Biochemist: The target is a glutaredoxin family protein from Macrococcus: MTNKLPILFTTKSCTQCQALKAQLALNNIEVEIVDAEEHPIKAAEYEVGFKVPHLVAENGDRFIGGGEGMRYISEKLGGKR

The starting antibody Fv is: VH: QVQLVQSGAEVKKPGSSVKVSCKASGGTSDYYTISWVRQAPGQGLEWMGWIFPLYDLTNYAQKFQGRVIITADESSNTAYMELNSLKSEDTAVYYCAKNDFYEGSYYDDDDFYALLIWGQGTMVTVSS VL: DIVLTQTPLSLPVSLGDQASISCRSSQSLVTEDGLTFLHWYLQKPGQSPKLLIYKVSNRASGVPDRFSGSGSGTDFTLKISRVEAEDLGVYFCSQDLLLPPVTFGAGTKLELK

Modelled complex:
């Protein structure tokens, strides 16, 4: 059984999306990237709304914005204190 | 108004370490990064790494990996840069600079404006 | 690392002159999504750098409209339409594609003839 990848919804103009993509890559965290402008039906199915970056984790938890995206990374790395 | 205030100048011997502090004040968000950038006398700017203090996430430039340790104390809004195994070529002014991470971006107005606020700089001199 | 090459390294001017500073990147700075993270800073003597232009052509808050940025791909230009005394100092271009992300040009010293 393959694990579902987290999904990162982005747009072309989203500067914080680029920053979050870079941080995910640095930490070797694989995600499916979906442009919400190019794929509006998929964005609606995941209830993305109008905010990006919008990360939907493997378990369905939502991380909305660059700051919460960084929280996702911290949790994947074991959440250092 | 956002301000970054750094610790005072230091004179060090080769082989030792230095730890520079950078205190942020006047910010309104916990979602920010602190970068460290140095400038040798008469030279350009060299990025060393950054920290996201809220989650203690760090990135280091490859050149400094293994010698630099960037930390933060989010309760005092202070970041630290420690550079180990100092050499004479590490003589430089060390700056901290702040960049904000915004809470979500709206579709049509995601023109992220990185407001880089810089500290006053800390001169570190490494001489035998 | 992405290398940024600035020309000229020294630019002597008279007040009121137009000035033009070039920054060339060793690789394209355009992301797949069309964003370009090329910035310009001014460092006056004895001061910290200050952000002048971000993302190629956007003036930072408080920056006069005599400053303009342009370019694409690997070639970028900062222009000053009429140099004033407070414009003197060292100009740096920078890129932050993140990982290994931030590099700077060597600087261009804008100075009086």
């Amino acid at each position: 059984m393959t694990n579902k990848l987290p999904i990162l919804f982005t747009t072309k103009s989203c500067t914080q999306c680029q920053a979050l993509k870079a941080q995910l890559a640095l930490n070797n965290i694989e995600v499916e990237i979906v442009d919400a402008e190019e794929h509006p039906i998929k964005a609606a199915e995941y209830e993305v709304g109008f905010k990006v970056p919008h990360l939907v984790a493997e378990n369905g938890d939502r991380f909305i914005g660059g700051g919460e995206g960084m929280r996702y990374i911290s949790e994947k790395l074991g959440g250092k204190r | 108004q956002v301000q970054l205030v750094q610790s005072g100048a230091e004179v060090k011997k080769p082989g030792s370490s230095v730890k520079v502090s950078c205190k942020a004040s006047g910010g309104t968000s916990d979602y920010y990064t602190i970068s460290w950038v140095r400038q040798a006398p008469g030279q350009g700017l060299e990025w060393m790494g950054w920290i996201f203090p809220l989650y203690d996430l760090t990135n280091y430039a490859q050149k400094f990996q293994g010698r630099v340790i960037i930390t933060a104390d989010e309760s005092s809004n202070t970041a630290y840069m420690e550079l180990n195994s100092l050499k004479s070529e590490d003589t430089a002014v060390y700056y901290c600079a702040k960049n904000d991470f915004y809470e979500g971006s709206y579709y049509d107005d995601d023109d992220f404006y990185a407001l880089l606020i810089w500290g006053q700089g800390t001169m570190v001199t490494v001489s035998s | 690392d992405i290398v940024l090459t600035q020309t000229p390294l020294s630019l002597p001017v008279s007040l009121g002159d137009q000035a033009s500073i070039s920054c060339r990147s060793s690789q394209s700075l355009v992301t797949e999504d069309g964003l370009t993270f090329l910035h310009w800073y001014l460092q006056k003597p004895g001061q910290s750098p200050k952000l002048l232009i971000y993302k190629v052509s956007n003036r930072a808050s408080g920056v006069p409209d005599r400053f303009s940025g342009s370019g694409s791909g690997t070639d970028f230009t900062l222009k000053i339409s009429r140099v004033e005394a407070e414009d003197l100092g060292v100009y740096f271009c920078s890129q932050d594609l993140l990982l290994p992300p931030v590099t700077f040009g060597a600087g261009t010293k804008l100075e009086l003839k």

Structural biologist: All structures and binding effects here are predicted from computer-built interfaces, not measured.

Biochemist: Numbering each chain sequentially, what does VH E103K do?

Structural biologist: E103, in CDR-H3, sits near the like-charged target E68. The mutant ranks lower. Lysine only grazes target I64 through E68, and the backbone of VH Y102 loses its hydrogen bond to target Q16, which may outweigh any relief of repulsion.

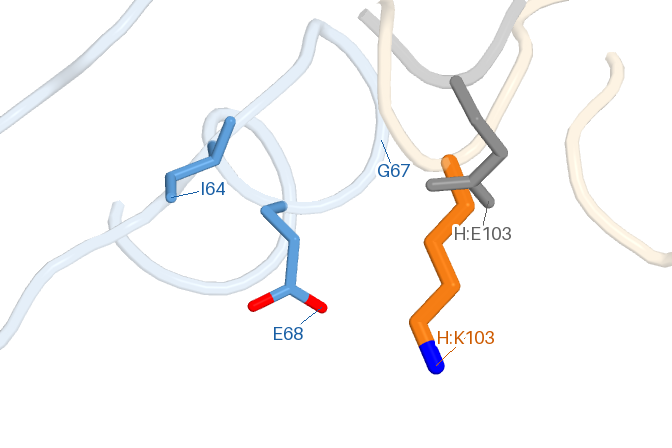
VH E103K beside target I64, G67 and E68, with the old side chain gray, the new one orange and the target blue. Only one of the repeated predictions is pictured each time, with dashes for its possible hydrogen bonds; the discussion ignores those that don't recur across predictions.

Biochemist: What about VH F52V with VL K55L/L98Y?

Structural biologist: VH F52 packs against target M70, VL K55 hydrogen-bonds to target T15, and VL L98 rests on target A19. This is a far poorer predicted binder, with no reliable pose. Leucine cannot make lysine's hydrogen bond, but any of the three mutations could be responsible.

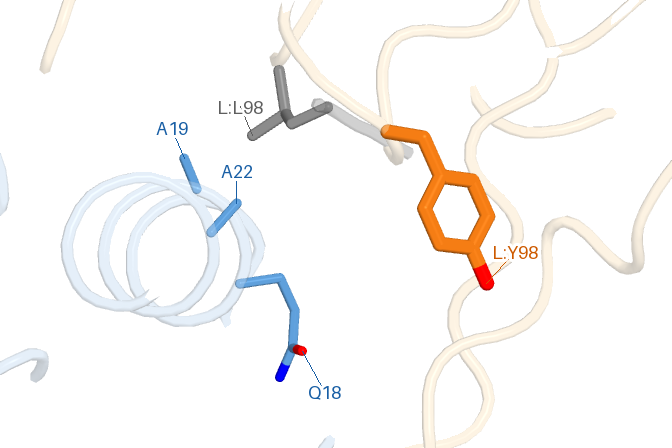
VL L98Y near target Q18, A19 and A22.

Biochemist: And VH F52E/Y55I/F112I?

Structural biologist: In CDR-H2, F52 contacts target M70, and Y55 lies across target M70, R71 and S74. F112, in CDR-H3, skims target T15 and Q16. The design ranks lower and its placement is uncertain. A charge beside methionine may be unfavorable, though that mutation is not isolated.

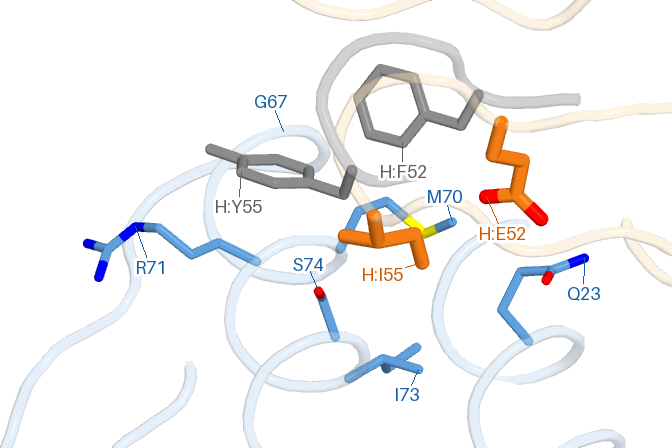
VH Y55I and F52E, overlaid on the parent's pose, near target M70, R71 and S74.

Biochemist: How does VL T31D fare alone?

Structural biologist: This CDR-L1 threonine just brushes target Q18. Aspartate gives a poorer predicted binder without a dependable pose. So light a contact doesn't explain that; perhaps more negative charge beside VL E32 and D33 disturbs the loop.

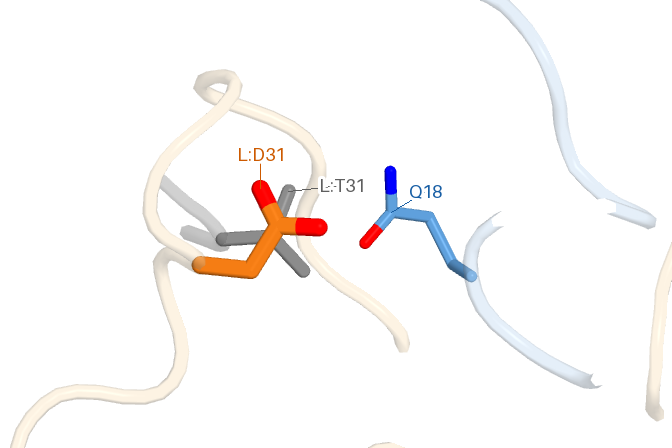
VL T31D beside target Q18.

Biochemist: What happens with VL F37Y/L97P?

Structural biologist: F37 packs against target T15 and Q18, while L97 in CDR-L3 has only a glancing contact with target A22. The pair ranks far lower, and the complex cannot be placed with confidence. The added hydroxyl might crowd the interface, or proline might distort the loop.

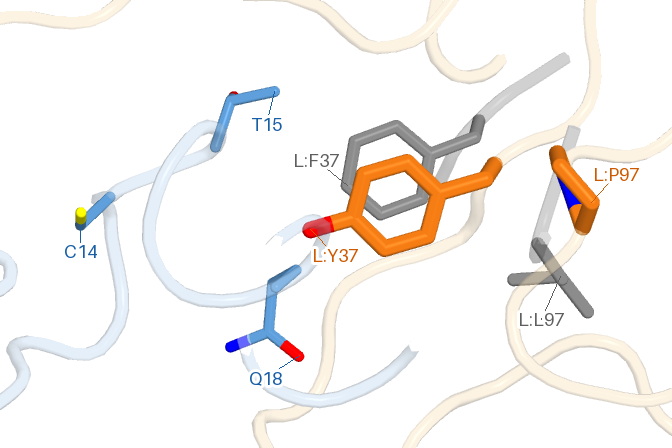
VL F37Y and L97P, with target C14, T15 and Q18.

Biochemist: Where does VH Y31D/F52I/Y106R land?

Structural biologist: Y31 in CDR-H1 rests on target G67, F52 on target M70, and Y106 in CDR-H3 on target K51. It ranks below the parent, with no trustworthy pose. Three aromatic rings go at once, and arginine could repel target K51, so the cause is unresolved.

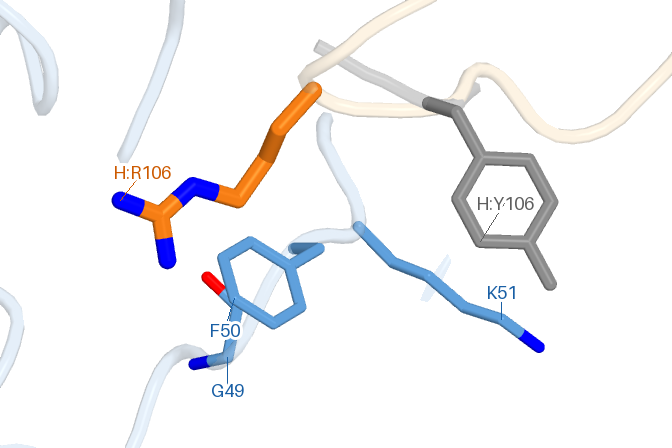
VH Y106R, overlaid on the parent's pose, near target G49, F50 and K51.

Biochemist: And VL L35V?

Structural biologist: L35, in CDR-L1, sits against target S13 and Q18. Valine makes a poorer predicted binder whose binding mode is unclear. It is still hydrophobic, but shorter and branched nearer the backbone, so it probably fills that space less well.

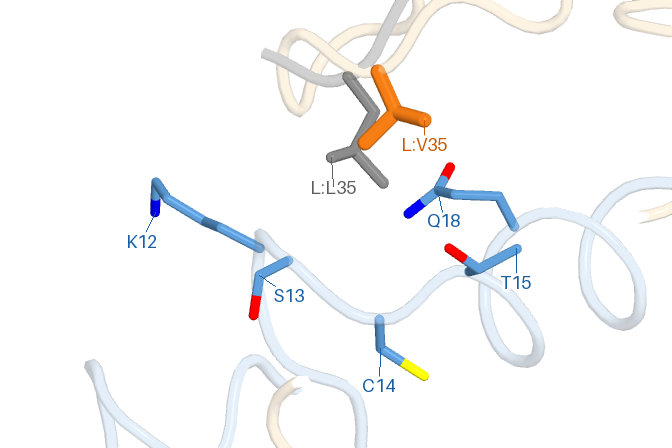
VL L35V near target K12, S13 and Q18.

Biochemist: What does VH Y55Q/G104Y do?

Structural biologist: Y55 covers target M70, R71 and S74, while G104 in CDR-H3 scarcely reaches target V52, G65 and G66. This is a better predicted binder and becomes the parent. The pose shifts. Q55 keeps contact with target M70 and hydrogen-bonds to the target G67 backbone, while its own backbone bonds to target S74. Y104 packs against target C14 and V52 and hydrogen-bonds to target S13. VH Y31 also gains target Q16, G66 and M70. Both the polar contacts and a ring filling space left by glycine plausibly help.

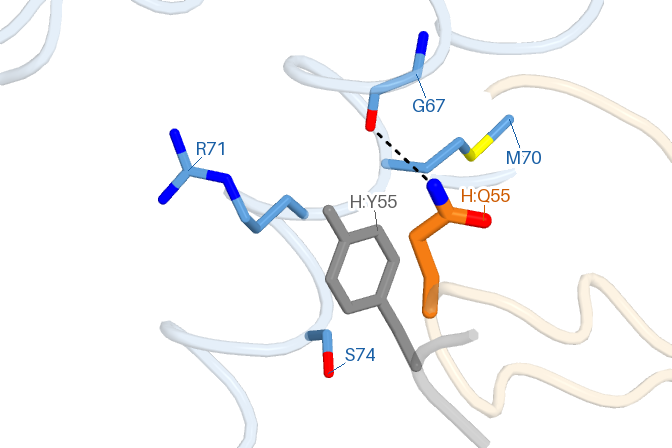
VH Y55Q among target G67, M70, R71 and S74.

Biochemist: How about VH S105N with VL E32D/L98G?

Structural biologist: In the new parent, VH S105 hydrogen-bonds to the target F50 backbone. VL E32 has no consistent contact, and VL L98 grazes target A22. The design ranks much lower. N105 merely brushes target F50, and G98 hardly meets target Q18 and A19. VH F101, Y106 and Y113 lose contacts with target A19, G49 and T15, respectively. CDR-H3 seems to loosen, though no one mutation can be blamed.

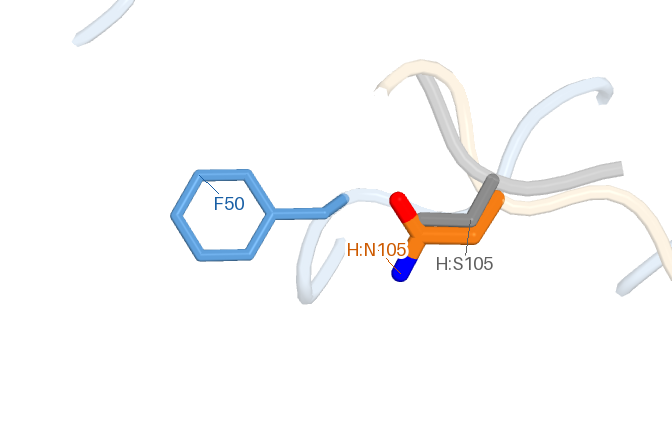
VH S105N beside target F50.

Biochemist: And VH Q55R with VL L99I?

Structural biologist: Q55 engages target G67, M70 and S74, and L99 packs against target L26. The result is a far poorer predicted binder with a shifted pose. I99 still meets target L26. R55 forms a salt bridge with target E75, but sits near the positive target R71 and loses glutamine's hydrogen bonds. VH Y31 leaves target Q16, G66 and M70. Those costs may exceed the salt bridge's value, although isoleucine could contribute too.

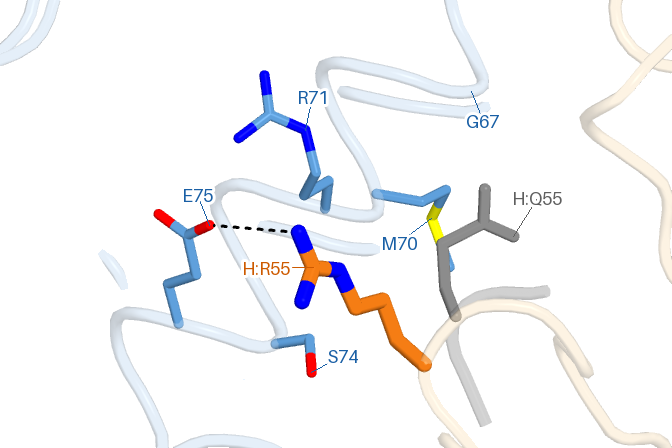
VH Q55R with target G67, M70, R71 and E75.

Biochemist: What about VH Y31S?

Structural biologist: Y31 packs against target Q16, G66, G67 and M70 and hydrogen-bonds to the Q16 backbone. The ranking is about the same, so the parent stays. Serine bonds to the target G67 backbone. VH E103 loses a salt bridge to target K51, while VH S105 gains a backbone hydrogen bond with target V52. The gains apparently offset the losses, so a well-connected ring can be replaceable.

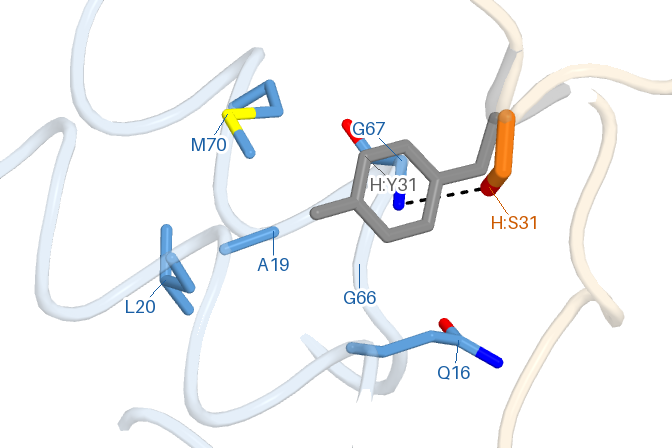
VH Y31S near target Q16, G66, G67 and M70.

Biochemist: How does VL P100V do?

Structural biologist: This CDR-L3 proline rests on target L26. The mutant ranks lower. The pose moves, valine meets target Q23 instead, and VH Y31 loses its packing against target Q16, G66 and G67. Proline's rigidity may help set the orientation of the whole Fv.

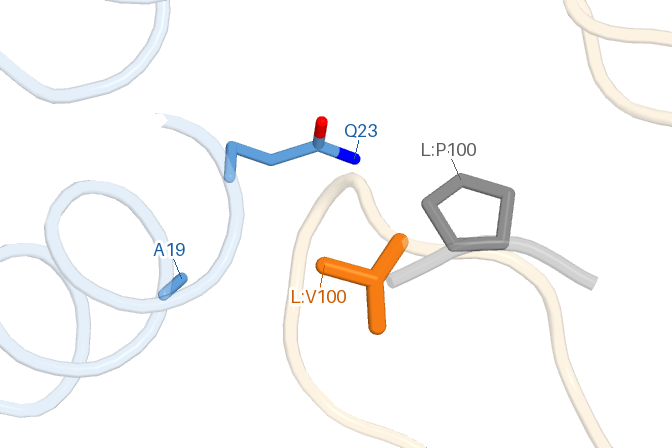
VL P100V near target A19 and Q23, with the parent overlaid on the new pose.

Biochemist: And VH F101S/Y106N?

Structural biologist: F101 lies against target T15, Q16 and A19. Y106 packs against target T11, A36, E37, F50 and V52 and hydrogen-bonds to the backbone of target G49 and F50. Predicted binding is far poorer, and no convincing pose emerges. Small polar side chains probably cannot replace so much aromatic surface, though each ring's share is unknown.

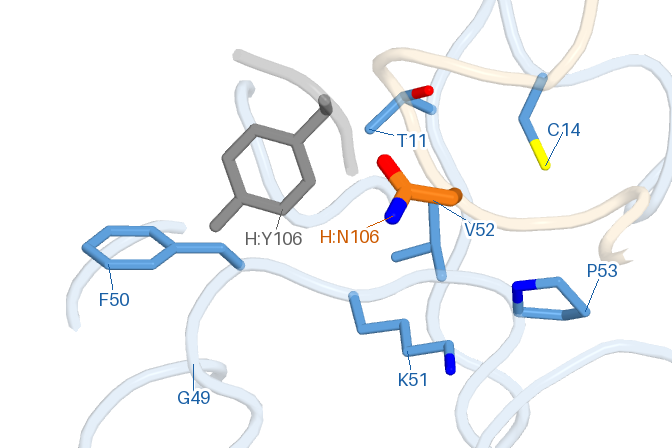
VH Y106N, overlaid on the parent's pose, near target T11, G49, F50 and V52.

Biochemist: What comes of VL G34D/L97V?

Structural biologist: Neither residue touches the target consistently in the parent. The design ranks about level and is not kept. D34 stays clear, V97 skims target T15, and VL D33 loses its contacts with target Q18. These peripheral positions appear to tolerate this pair.

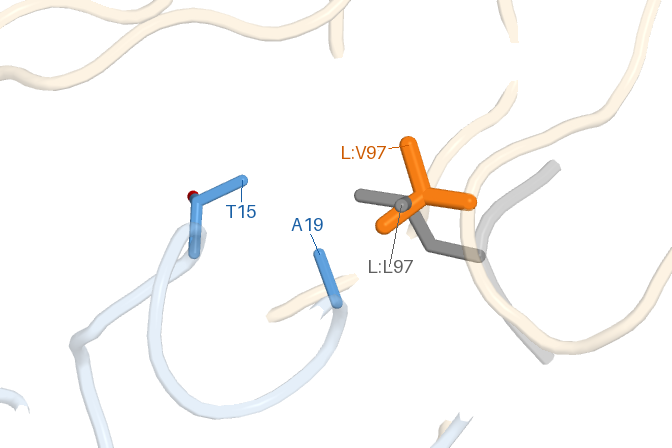
VL L97V near target T15 and A19.

Biochemist: What about VH W50N/E103K/S105N?

Structural biologist: W50 in CDR-H2 only grazes target Q23, E103 forms a salt bridge with target K51, and S105 bonds to the target F50 backbone. The combination ranks higher and becomes the parent. N50 makes no lasting contact. K103 pairs backbone to backbone with target G66, and N105 does so with target V52, also packing against target C14 and Q16 and bonding to the Q16 backbone. VH F101 loses target Q16 and A19.

CDR-H3 seems to reseat along the target's main chain. E103K ranks lower in the starting design, as does S105N alongside the VL mutations, so context probably matters and none gets sole credit.

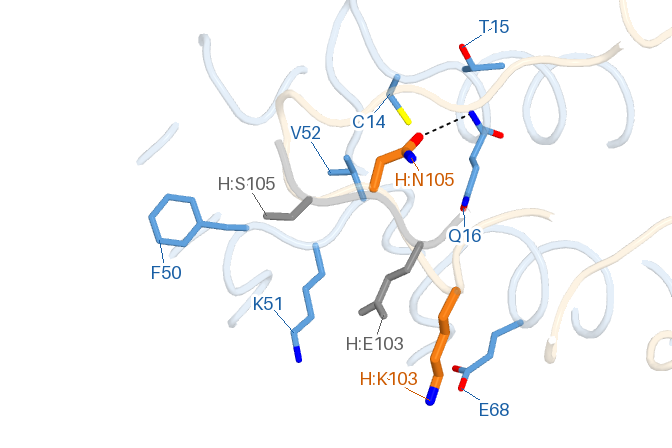
VH S105N and E103K with target C14, Q16, K51, V52 and E68.

Biochemist: And VH Q55D/N105L/D110N?

Structural biologist: Q55 now contacts target G67, M70, R71 and S74, N105 engages target C14, Q16 and V52, and D110 brushes target S13 and T15. This ranks far lower, with the pose left in doubt. Leucine cannot hydrogen-bond through its side chain, and aspartate is shorter than glutamine and charged; either could matter.

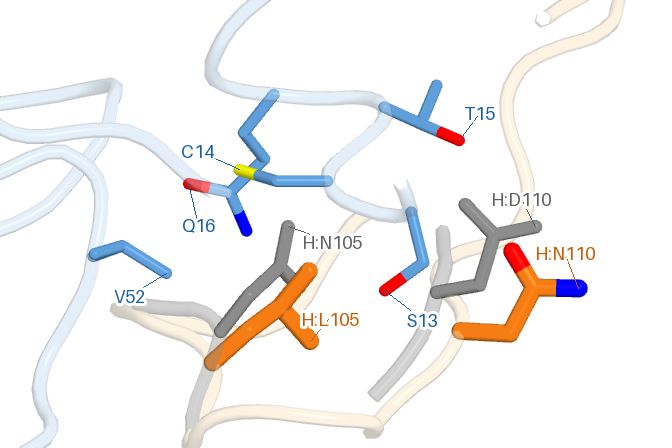
VH N105L and D110N near target S13, T15, Q16 and V52.

Biochemist: What does VL L29V do?

Structural biologist: L29, in CDR-L1, makes no regular contact with the target. The mutant is a better predicted binder and takes over as parent. Valine makes no such contact either, so the interface doesn't explain the gain. It might subtly alter how the loop is supported.

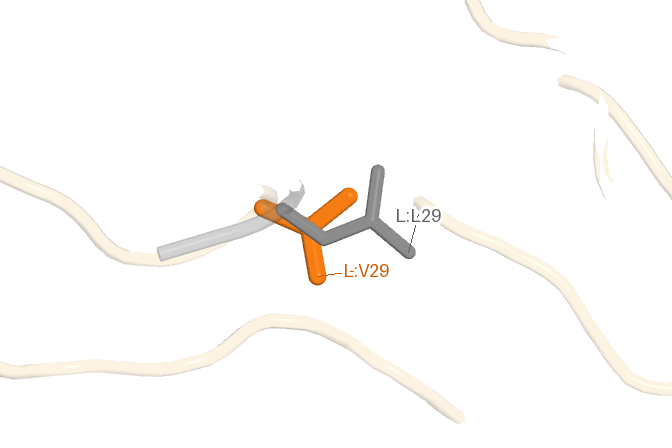
VL L29V, with no target residue close enough to draw.

Biochemist: How does VH F52L/D111H fare?

Structural biologist: F52 packs against target M70, and D111 in CDR-H3 hydrogen-bonds to target Q16. The pair ranks lower. Leucine still reaches target M70, whereas histidine loses touch with the target. The missing hydrogen bond is a likely cost, though the smaller side chain at 52 may also count.

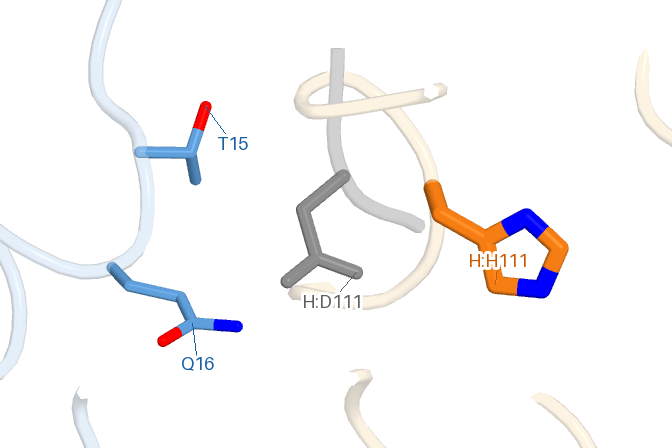
VH D111H near target T15 and Q16.

Biochemist: Which design is best overall?

Structural biologist: The one carrying VH W50N/Y55Q/E103K/G104Y/S105N and VL L29V. It is a far better predicted binder than the start, with a confidently modelled interface: VH: QVQLVQSGAEVKKPGSSVKVSCKASGGTSDYYTISWVRQAPGQGLEWMGNIFPLQDLTNYAQKFQGRVIITADESSNTAYMELNSLKSEDTAVYYCAKNDFYKYNYYDDDDFYALLIWGQGTMVTVSS VL: DIVLTQTPLSLPVSLGDQASISCRSSQSVVTEDGLTFLHWYLQKPGQSPKLLIYKVSNRASGVPDRFSGSGSGTDFTLKISRVEAEDLGVYFCSQDLLLPPVTFGAGTKLELK

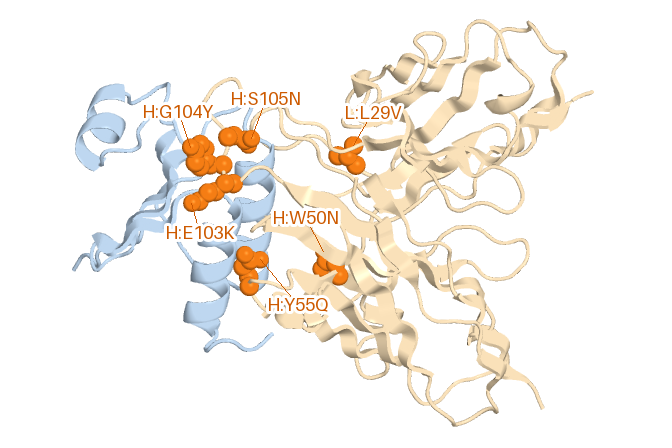
The final complex, with the target pale blue, the binder pale orange and side chains that differ from the start as orange spheres.

Biochemist: So what does this target want from a binder?

Structural biologist: The predictions favor a CDR-H3 that combines backbone hydrogen bonds with aromatic packing. VH K103 and N105 pair with the target backbone at G66 and V52, and polar VH N105 and D111 engage target Q16. VH Y104, Y106 and Y107 cover target K51, F50 and the surface around T11 and E37.

At the helix bearing target M70, they favor hydrophobic VH F52 and L57 beside a neutral, polar Q55. In VL, D33 forms a salt bridge with target K21, K55 bonds to target T15, L35 and F37 pack around target Q18, and L99 and P100 cover target L26. Valine is preferred at VL 29, away from the interface, while VH 31 accepts tyrosine or serine.

They disfavor shortening VL L35, replacing VL P100 with valine and putting aspartate at VL 31. Designs that charge VH 55, replace VH F52 or remove the rings of VH F101 and Y106 also rank lower, but those warnings are less certain because each comes from combined mutations.